Interviewer: The target is a YcdB/YcdC repeated domain-containing protein from Gilliamella, possibly just one domain of it.

Its sequence: MEAKHNKQPVTLYRFEPQETMQLNNQHISFLLDNNTGKLAGFVRLLPKYQSSKTQVDKDKALSITLKFLETYAPDLLNNFNNNWIDTHDEQIIVDGKKVTLTGMKVKCRDLNTGLYFWTIIAPDETVMVFERDVEWDFIRAGRQTQKWLHDSWLSKNL

The starting minibinder: MTEEEKEELMEEAFERALDIIANDPDAPERRREFVRDAIERYRGKHPHVNILSSEELKSLLDRRRR

Folding the sequences together gives this model.
Amino acid sequence: MEAKHNKQPVTLYRFEPQETMQLNNQHISFLLDNNTGKLAGFVRLLPKYQSSKTQVDKDKALSITLKFLETYAPDLLNNFNNNWIDTHDEQIIVDGKKVTLTGMKVKCRDLNTGLYFWTIIAPDETVMVFERDVEWDFIRAGRQTQKWLHDSWLSKNL
Amino acid sequence: MTEEEKEELMEEAFERALDIIANDPDAPERRREFVRDAIERYRGKHPHVNILSSEELKSLLDRRRR
């Protein structure tokens, strides 16, 4: 059965430092669009992004995001809105203990499609997360687009 | 190899995949093949890093439900 991101067939690649699959632990995962060969999203959830009081400021996070989009998703720059920029926490398990990762999330909406996209920028200015083409239904259950990059969704839906 | 060293190798493989995606603009099938080939070369060089595709992940999760 083929993985989907909305209606587009995608391939997930998932990297773990453990020799066997360990959901909720550190991982790098990315989605490749099977029709276009373009990047559909990724996460790098690694212990080096453990929470810090020194985050990139909002202007820097936006600048990094725009430069990243020029390379990996230039179509998103045609007509978009930056809805907000703020810190965002993710939790992973490392050696049996919860570890909080923090970055600066730049959340945007593609005004041509109405779909959301965002980055999360790490303190070292690395793009830690990129997700695109996310459908959100404010009346029903929120996010409608598949969450291949998110381990809680994988455990529930696969 | 430590988990930190494995994580650095994972980032190296991912960055190479990103470079392929960024630098092969007009051949979608070729871009997909180059990414797959780069991942397979990395898997062969570093057997202690776990690399899963969507099909393998689904298969492992199906086995857990049984």

Designer: All structures and effects on binding discussed here are computer predictions, not laboratory measurements.

Interviewer: What do K58R and R65Q do to the binder?

Designer: The mutant ranks about level with the start, which remains the baseline. Binder R65 lies against target L158 and hydrogen-bonds to its backbone, whereas glutamine finds no lasting partner. Position 58 only grazes the target either way. That tail contact seems dispensable here.

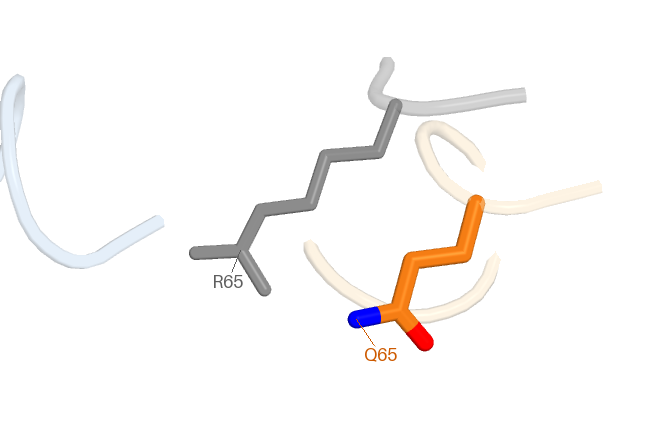
R65Q, with the old binder overlaid on the new pose and no target residue near enough to draw; close-ups show old side chains gray, new ones orange and target residues blue. Only one of the repeated predictions is pictured each time, with dashes for its possible hydrogen bonds; only those that persist from model to model count as bonds in the text.

Interviewer: And K6Y with L61F?

Designer: That ranks worse. In the binder's first helix, Y6 gains a hydrogen bond to target E19 but loses lysine's bond to the P17 backbone. In the third helix, F61 reaches target L23 while giving up M21 and L154. Either ring may fit less well than the flexible chain it replaces.

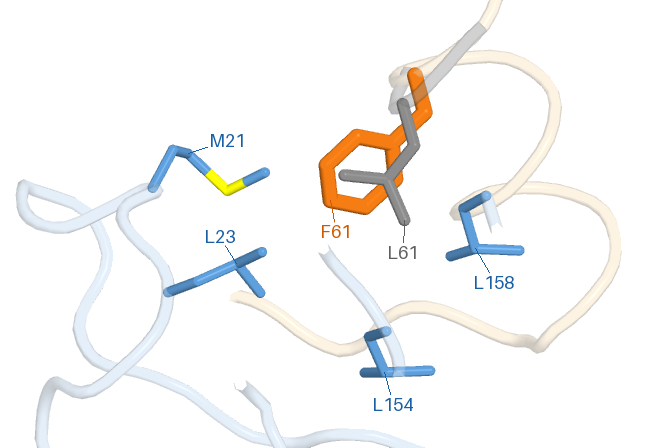
L61F with target M21, L23, L154 and L158.

Interviewer: How about A13F and F14D?

Designer: Far worse, and the model cannot place the binder reliably. In the baseline, binder A13 rests on target F15, and F14 sits among target I28, F30, F42 and R44. Crowding the first site or putting a charge into the largely hydrophobic second could each explain it.

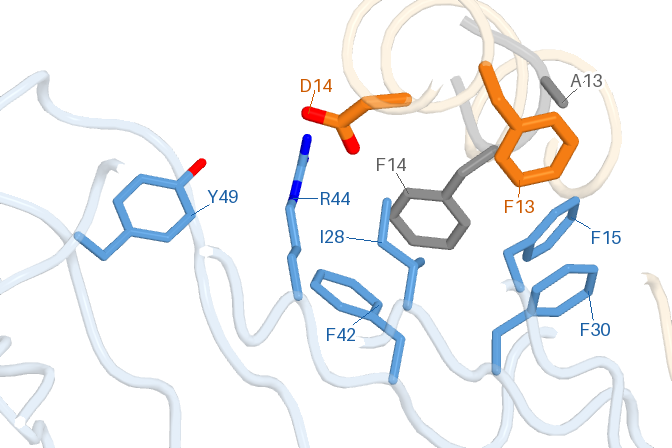
F14D and A13F overlaid on the earlier pose, with target F15, I28, F30, F42, R44 and Y49.

Interviewer: What happens with E7Y and S54T?

Designer: This mutant ranks better and becomes the baseline. Binder Y7 keeps glutamate's contacts with target P17, L46 and P47 and its hydrogen bond to Q26, and now also lies against Q26. A ring plausibly covers that nonpolar patch better. T54 preserves serine's bonds to the target L12 backbone. Neither substitution can be credited alone.

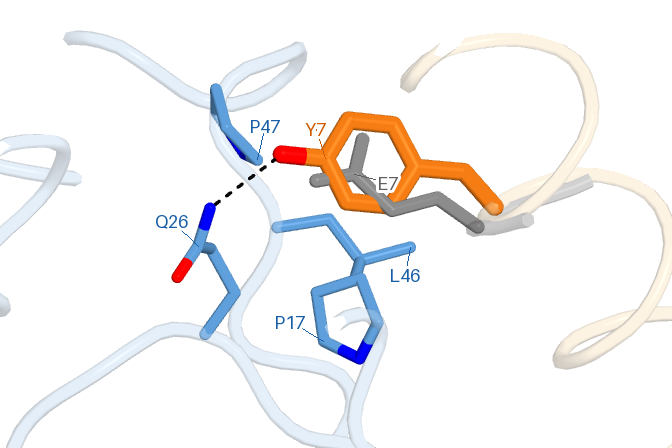
E7Y with target P17, Q26, L46 and P47.

Interviewer: What about N50T and I51V, in the binder's strand?

Designer: They rank better, so both join the baseline. Binder N50 pairs backbone to backbone with target E16. T50 extends that pairing to Q18 and bonds to the Q18 and E19 backbones, though it sheds some side-chain contacts. V51 touches target F15 as isoleucine does. Threonine and valine both favor strands, which may steady the pairing.

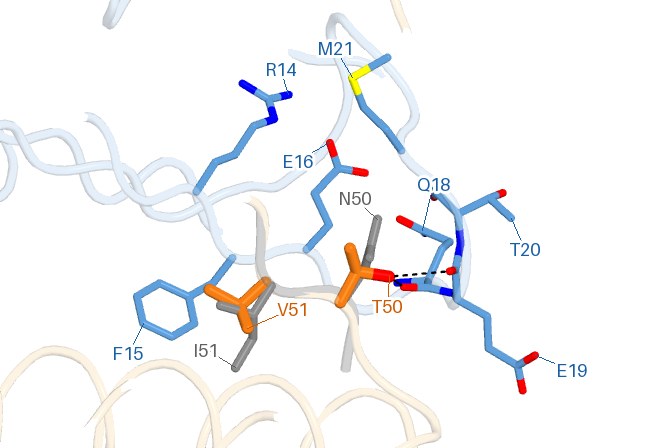
N50T and I51V with the target stretch from R14 to M21.

Interviewer: Suppose we take E11Y and A13Y.

Designer: The ranking is far worse. Binder Y11 still touches target I28 and L46 but forfeits glutamate's salt bridges to R44 and K48. Binder Y13 meets target F15, as alanine does, with much more bulk to accommodate. Lost charge pairing and crowding are both plausible causes.

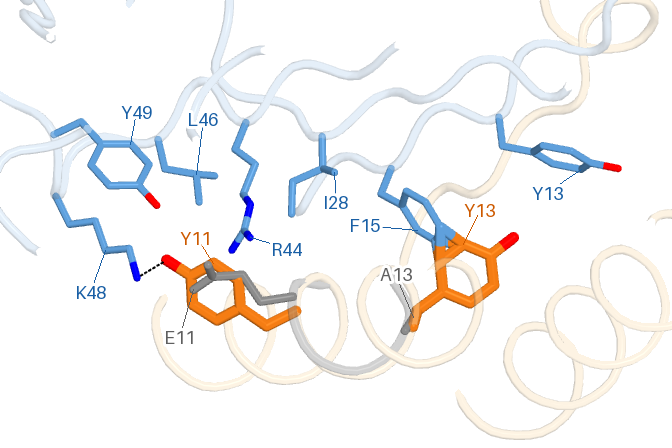
E11Y and A13Y with target residues including F15, I28, R44, L46 and K48.

Interviewer: Where do P47I and R65N land?

Designer: They rank worse than the baseline. Binder loop position 47 only brushes the target as either residue, and N65 lets go of target L158. Since R65Q loses that contact without evident cost, I suspect the loss of proline's rigidity: neighboring binder H48 makes new contacts, and binder Y42 leaves target F15.

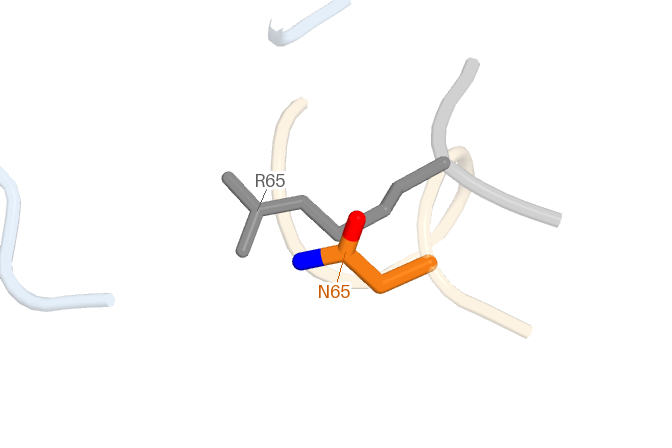
R65N, with the old binder overlaid on the new pose and no target residue within drawing range.

Interviewer: And R32H plus R64L?

Designer: Worse in the ranking. On the binder's second helix, H32 stays against target L32 and N34, but its hydrogen bond moves from the N34 backbone to that of D33. Binder L64 cannot make arginine's bond to the target M21 backbone and hardly reaches that residue. Arginine's long polar reach may matter at either site.

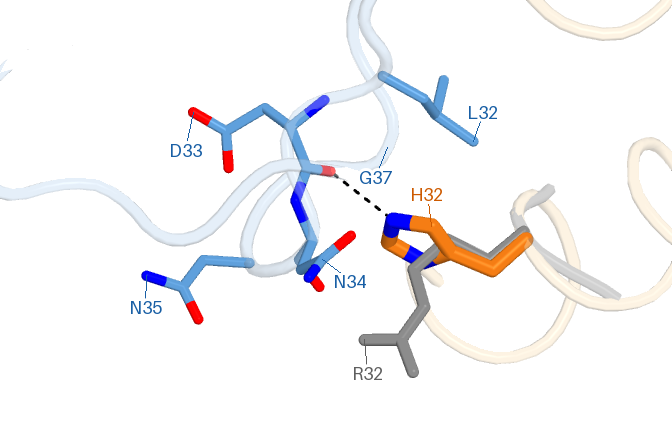
R32H with target L32, D33, N34, N35 and G37.

Interviewer: What comes of F14L and L18I?

Designer: The ranking is essentially unchanged, and the baseline stays. Binder L14 meets the same target residues as phenylalanine: I28, F30, F42 and R44. Binder I18 retains target L39 and Y72 and adds F42. This patch appears to need hydrophobic filling without insisting on a ring.

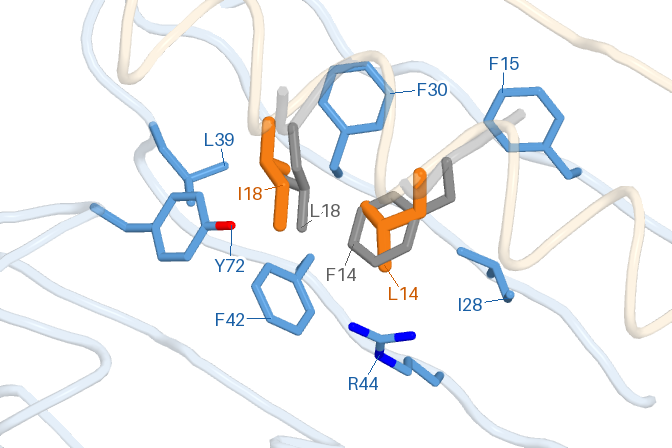
F14L and L18I with target residues including I28, F30, L39, F42, R44 and Y72.

Interviewer: How does E11R fare with P28V?

Designer: The mutant ranks worse. Binder R11 brings a positive charge toward target R44 and K48, loses both salt bridges and makes only glancing contact. V28 keeps proline's contacts with target N35 and T36 and adds G37, although binder R31 loses its bond to T36. The charge reversal is the likelier cause.

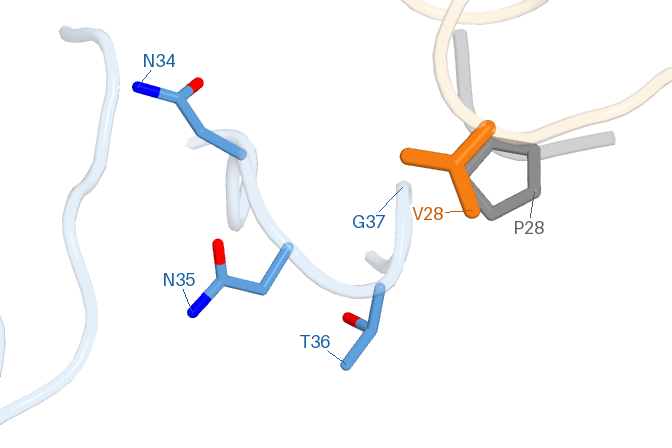
P28V with target N34, N35, T36 and G37.

Interviewer: What about S53V and T54E?

Designer: That pair ranks worse. Binder V53 lies against target Y13 just as serine does. E54 touches target A3 and L12 but loses threonine's hydrogen bonds to the L12 backbone. A short hydroxyl side chain seems better suited to this spot, where the binder's strand turns into helix.

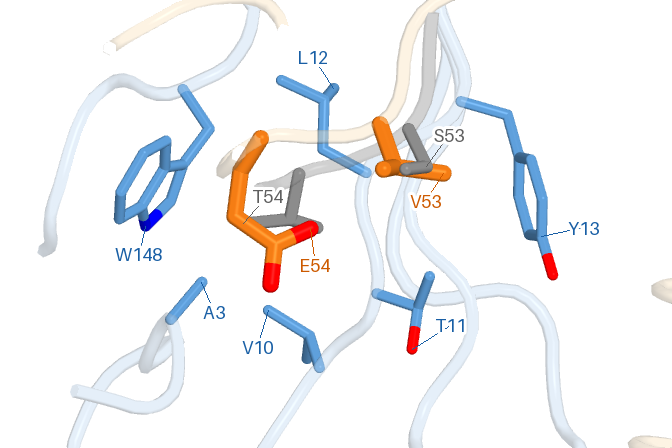
T54E and S53V with target A3, V10, T11, L12, Y13 and W148.

Interviewer: And I39E together with K58R?

Designer: It ranks far worse. Binder I39 nestles among target Y13, F15 and F30, while glutamate holds none of them. R58 keeps lysine's bond to the target M1 backbone but leaves W148 and L158. K58R appears in an earlier neutral mutant, so I mainly suspect the charge facing that aromatic cluster.

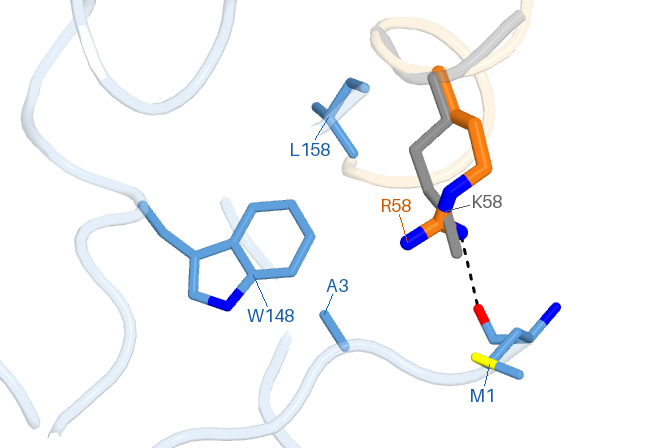
K58R with target M1, A3, W148 and L158.

Interviewer: What is the result for A13R and V51P?

Designer: A far worse ranking, with no dependable binding arrangement predicted. Both original binder residues touch target F15. Arginine adds bulk and charge there, and proline, lacking a backbone NH, could distort the strand that pairs with the target. Either might suffice.

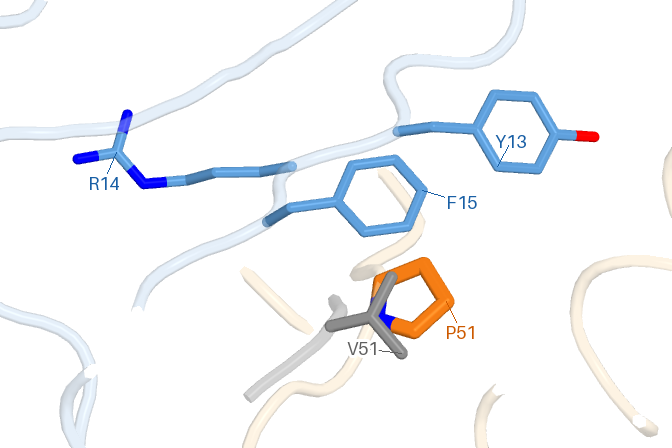
V51P with target Y13, R14 and F15.

Interviewer: How do K6Q and R65K compare?

Designer: They rank worse. Binder K65 reproduces arginine's contacts with target L158. Q6 still touches target P17 but drops the bond to its backbone, and nearby binder H48 and T50 each lose a bond, to target E19 and Q18 respectively. That points tentatively to lysine's value at position 6.

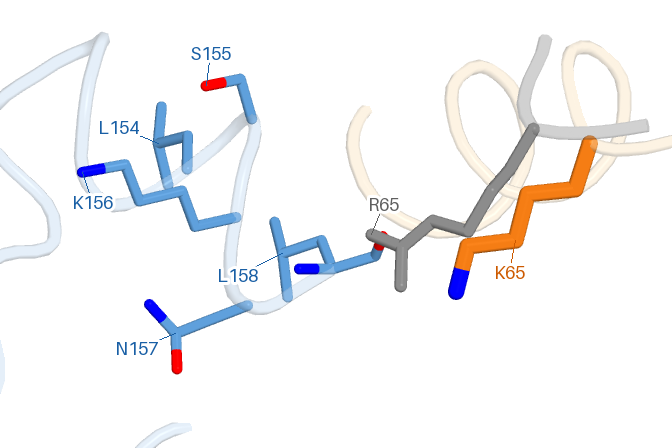
R65K with target L154, S155, K156, N157 and L158.

Interviewer: What about A17G and V49A?

Designer: This mutant ranks far worse. Binder A17 leans on target F30, a contact glycine loses, and glycine also tends to loosen helices. In the binder's loop, A49 only skims target P17, which valine covers. Even small nonpolar contacts seem to count, though I cannot separate these two.

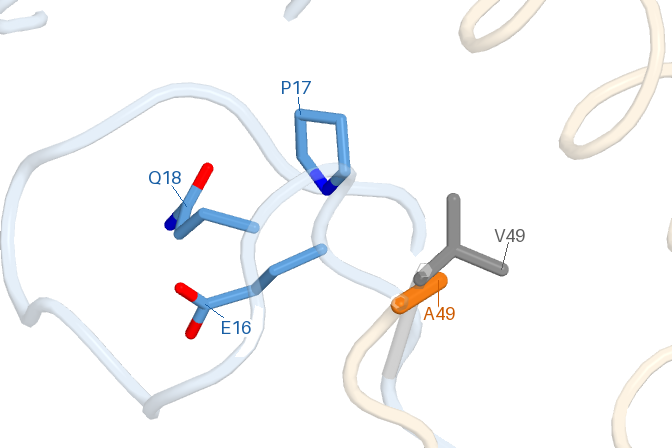
V49A with target E16, P17 and Q18.

Interviewer: And Y42A with T54S?

Designer: Far worse than the baseline. Binder Y42 rests against target F15, which alanine cannot reach. S54 keeps its backbone pairing with target L12 but loses a further bond to it. Serine is the starting residue there, so removing the ring looks the more probable cause.

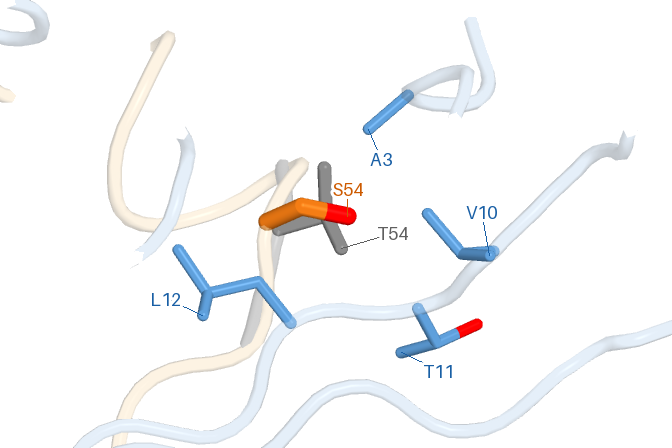
T54S with target A3, V10, T11 and L12.

Interviewer: What do E3K and P28K give?

Designer: A worse ranking. Binder E3 is hardly in contact, and K3 gains a salt bridge to target D95. K28 keeps target T36 but loses N35. Perhaps proline's fit at the start of the second helix outweighs a peripheral charge pair, but the contacts do not settle it.

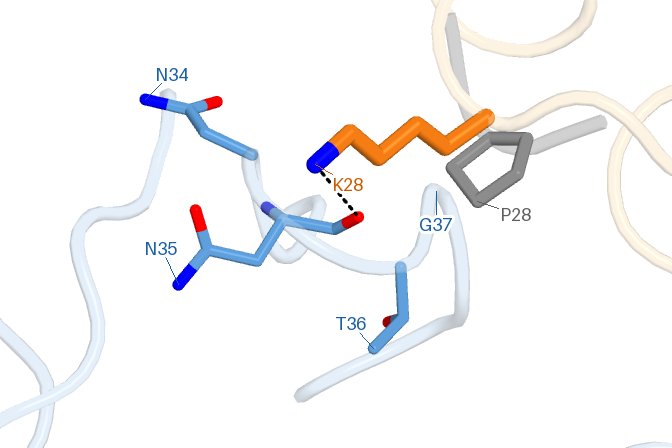
P28K with target N34, N35, T36 and G37.

Interviewer: How about K6F and L61I?

Designer: The mutant ranks far worse. Binder F6 loses both the contact and the hydrogen bond with target P17, and neighboring Y7 also slips off it. I61 trades target M21 for L154 while retaining L23 and L158. Every replacement of K6 loses that bond and ranks worse, though always alongside another substitution.

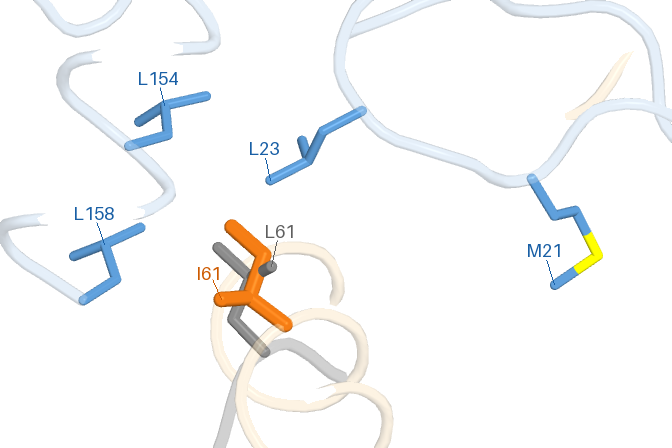
L61I with target M21, L23, L154 and L158.

Interviewer: Which design is best overall?

Designer: The one carrying E7Y, N50T, I51V and S54T. It ranks far better than the start, and its predicted interface is confident.

Its sequence: MTEEEKYELMEEAFERALDIIANDPDAPERRREFVRDAIERYRGKHPHVTVLSTEELKSLLDRRRR

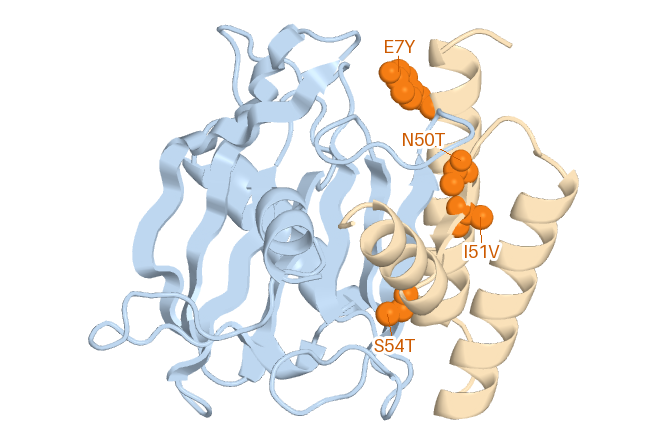
The final complex, with the target pale blue, the binder pale orange and side chains that differ from the start as orange spheres.

Interviewer: So what does this target want from a binder?

Designer: The predictions favor nonpolar cover for the target's Y13, F15, I28, F30 and F42. On the binder, that means M10, small alanines at 13 and 17, phenylalanine or leucine at 14, leucine or isoleucine at 18, and I39, Y42 and V51. They also favor a strand paired with the target backbone between L12 and Q18, with threonines at binder positions 50 and 54.

Around that core, they prefer binder K6, Y7 and V49 at target P17, an acidic residue at 11 facing target R44 and K48, and binder L61 and R64 beside target M21. The binder's R65 seems less important.

They disfavor bulk at binder position 13, acids at 14 or 39, proline in the strand, and trimming the side chains that meet target F15, F30 or P17. Because the substitutions come in pairs, each single-position preference remains an inference.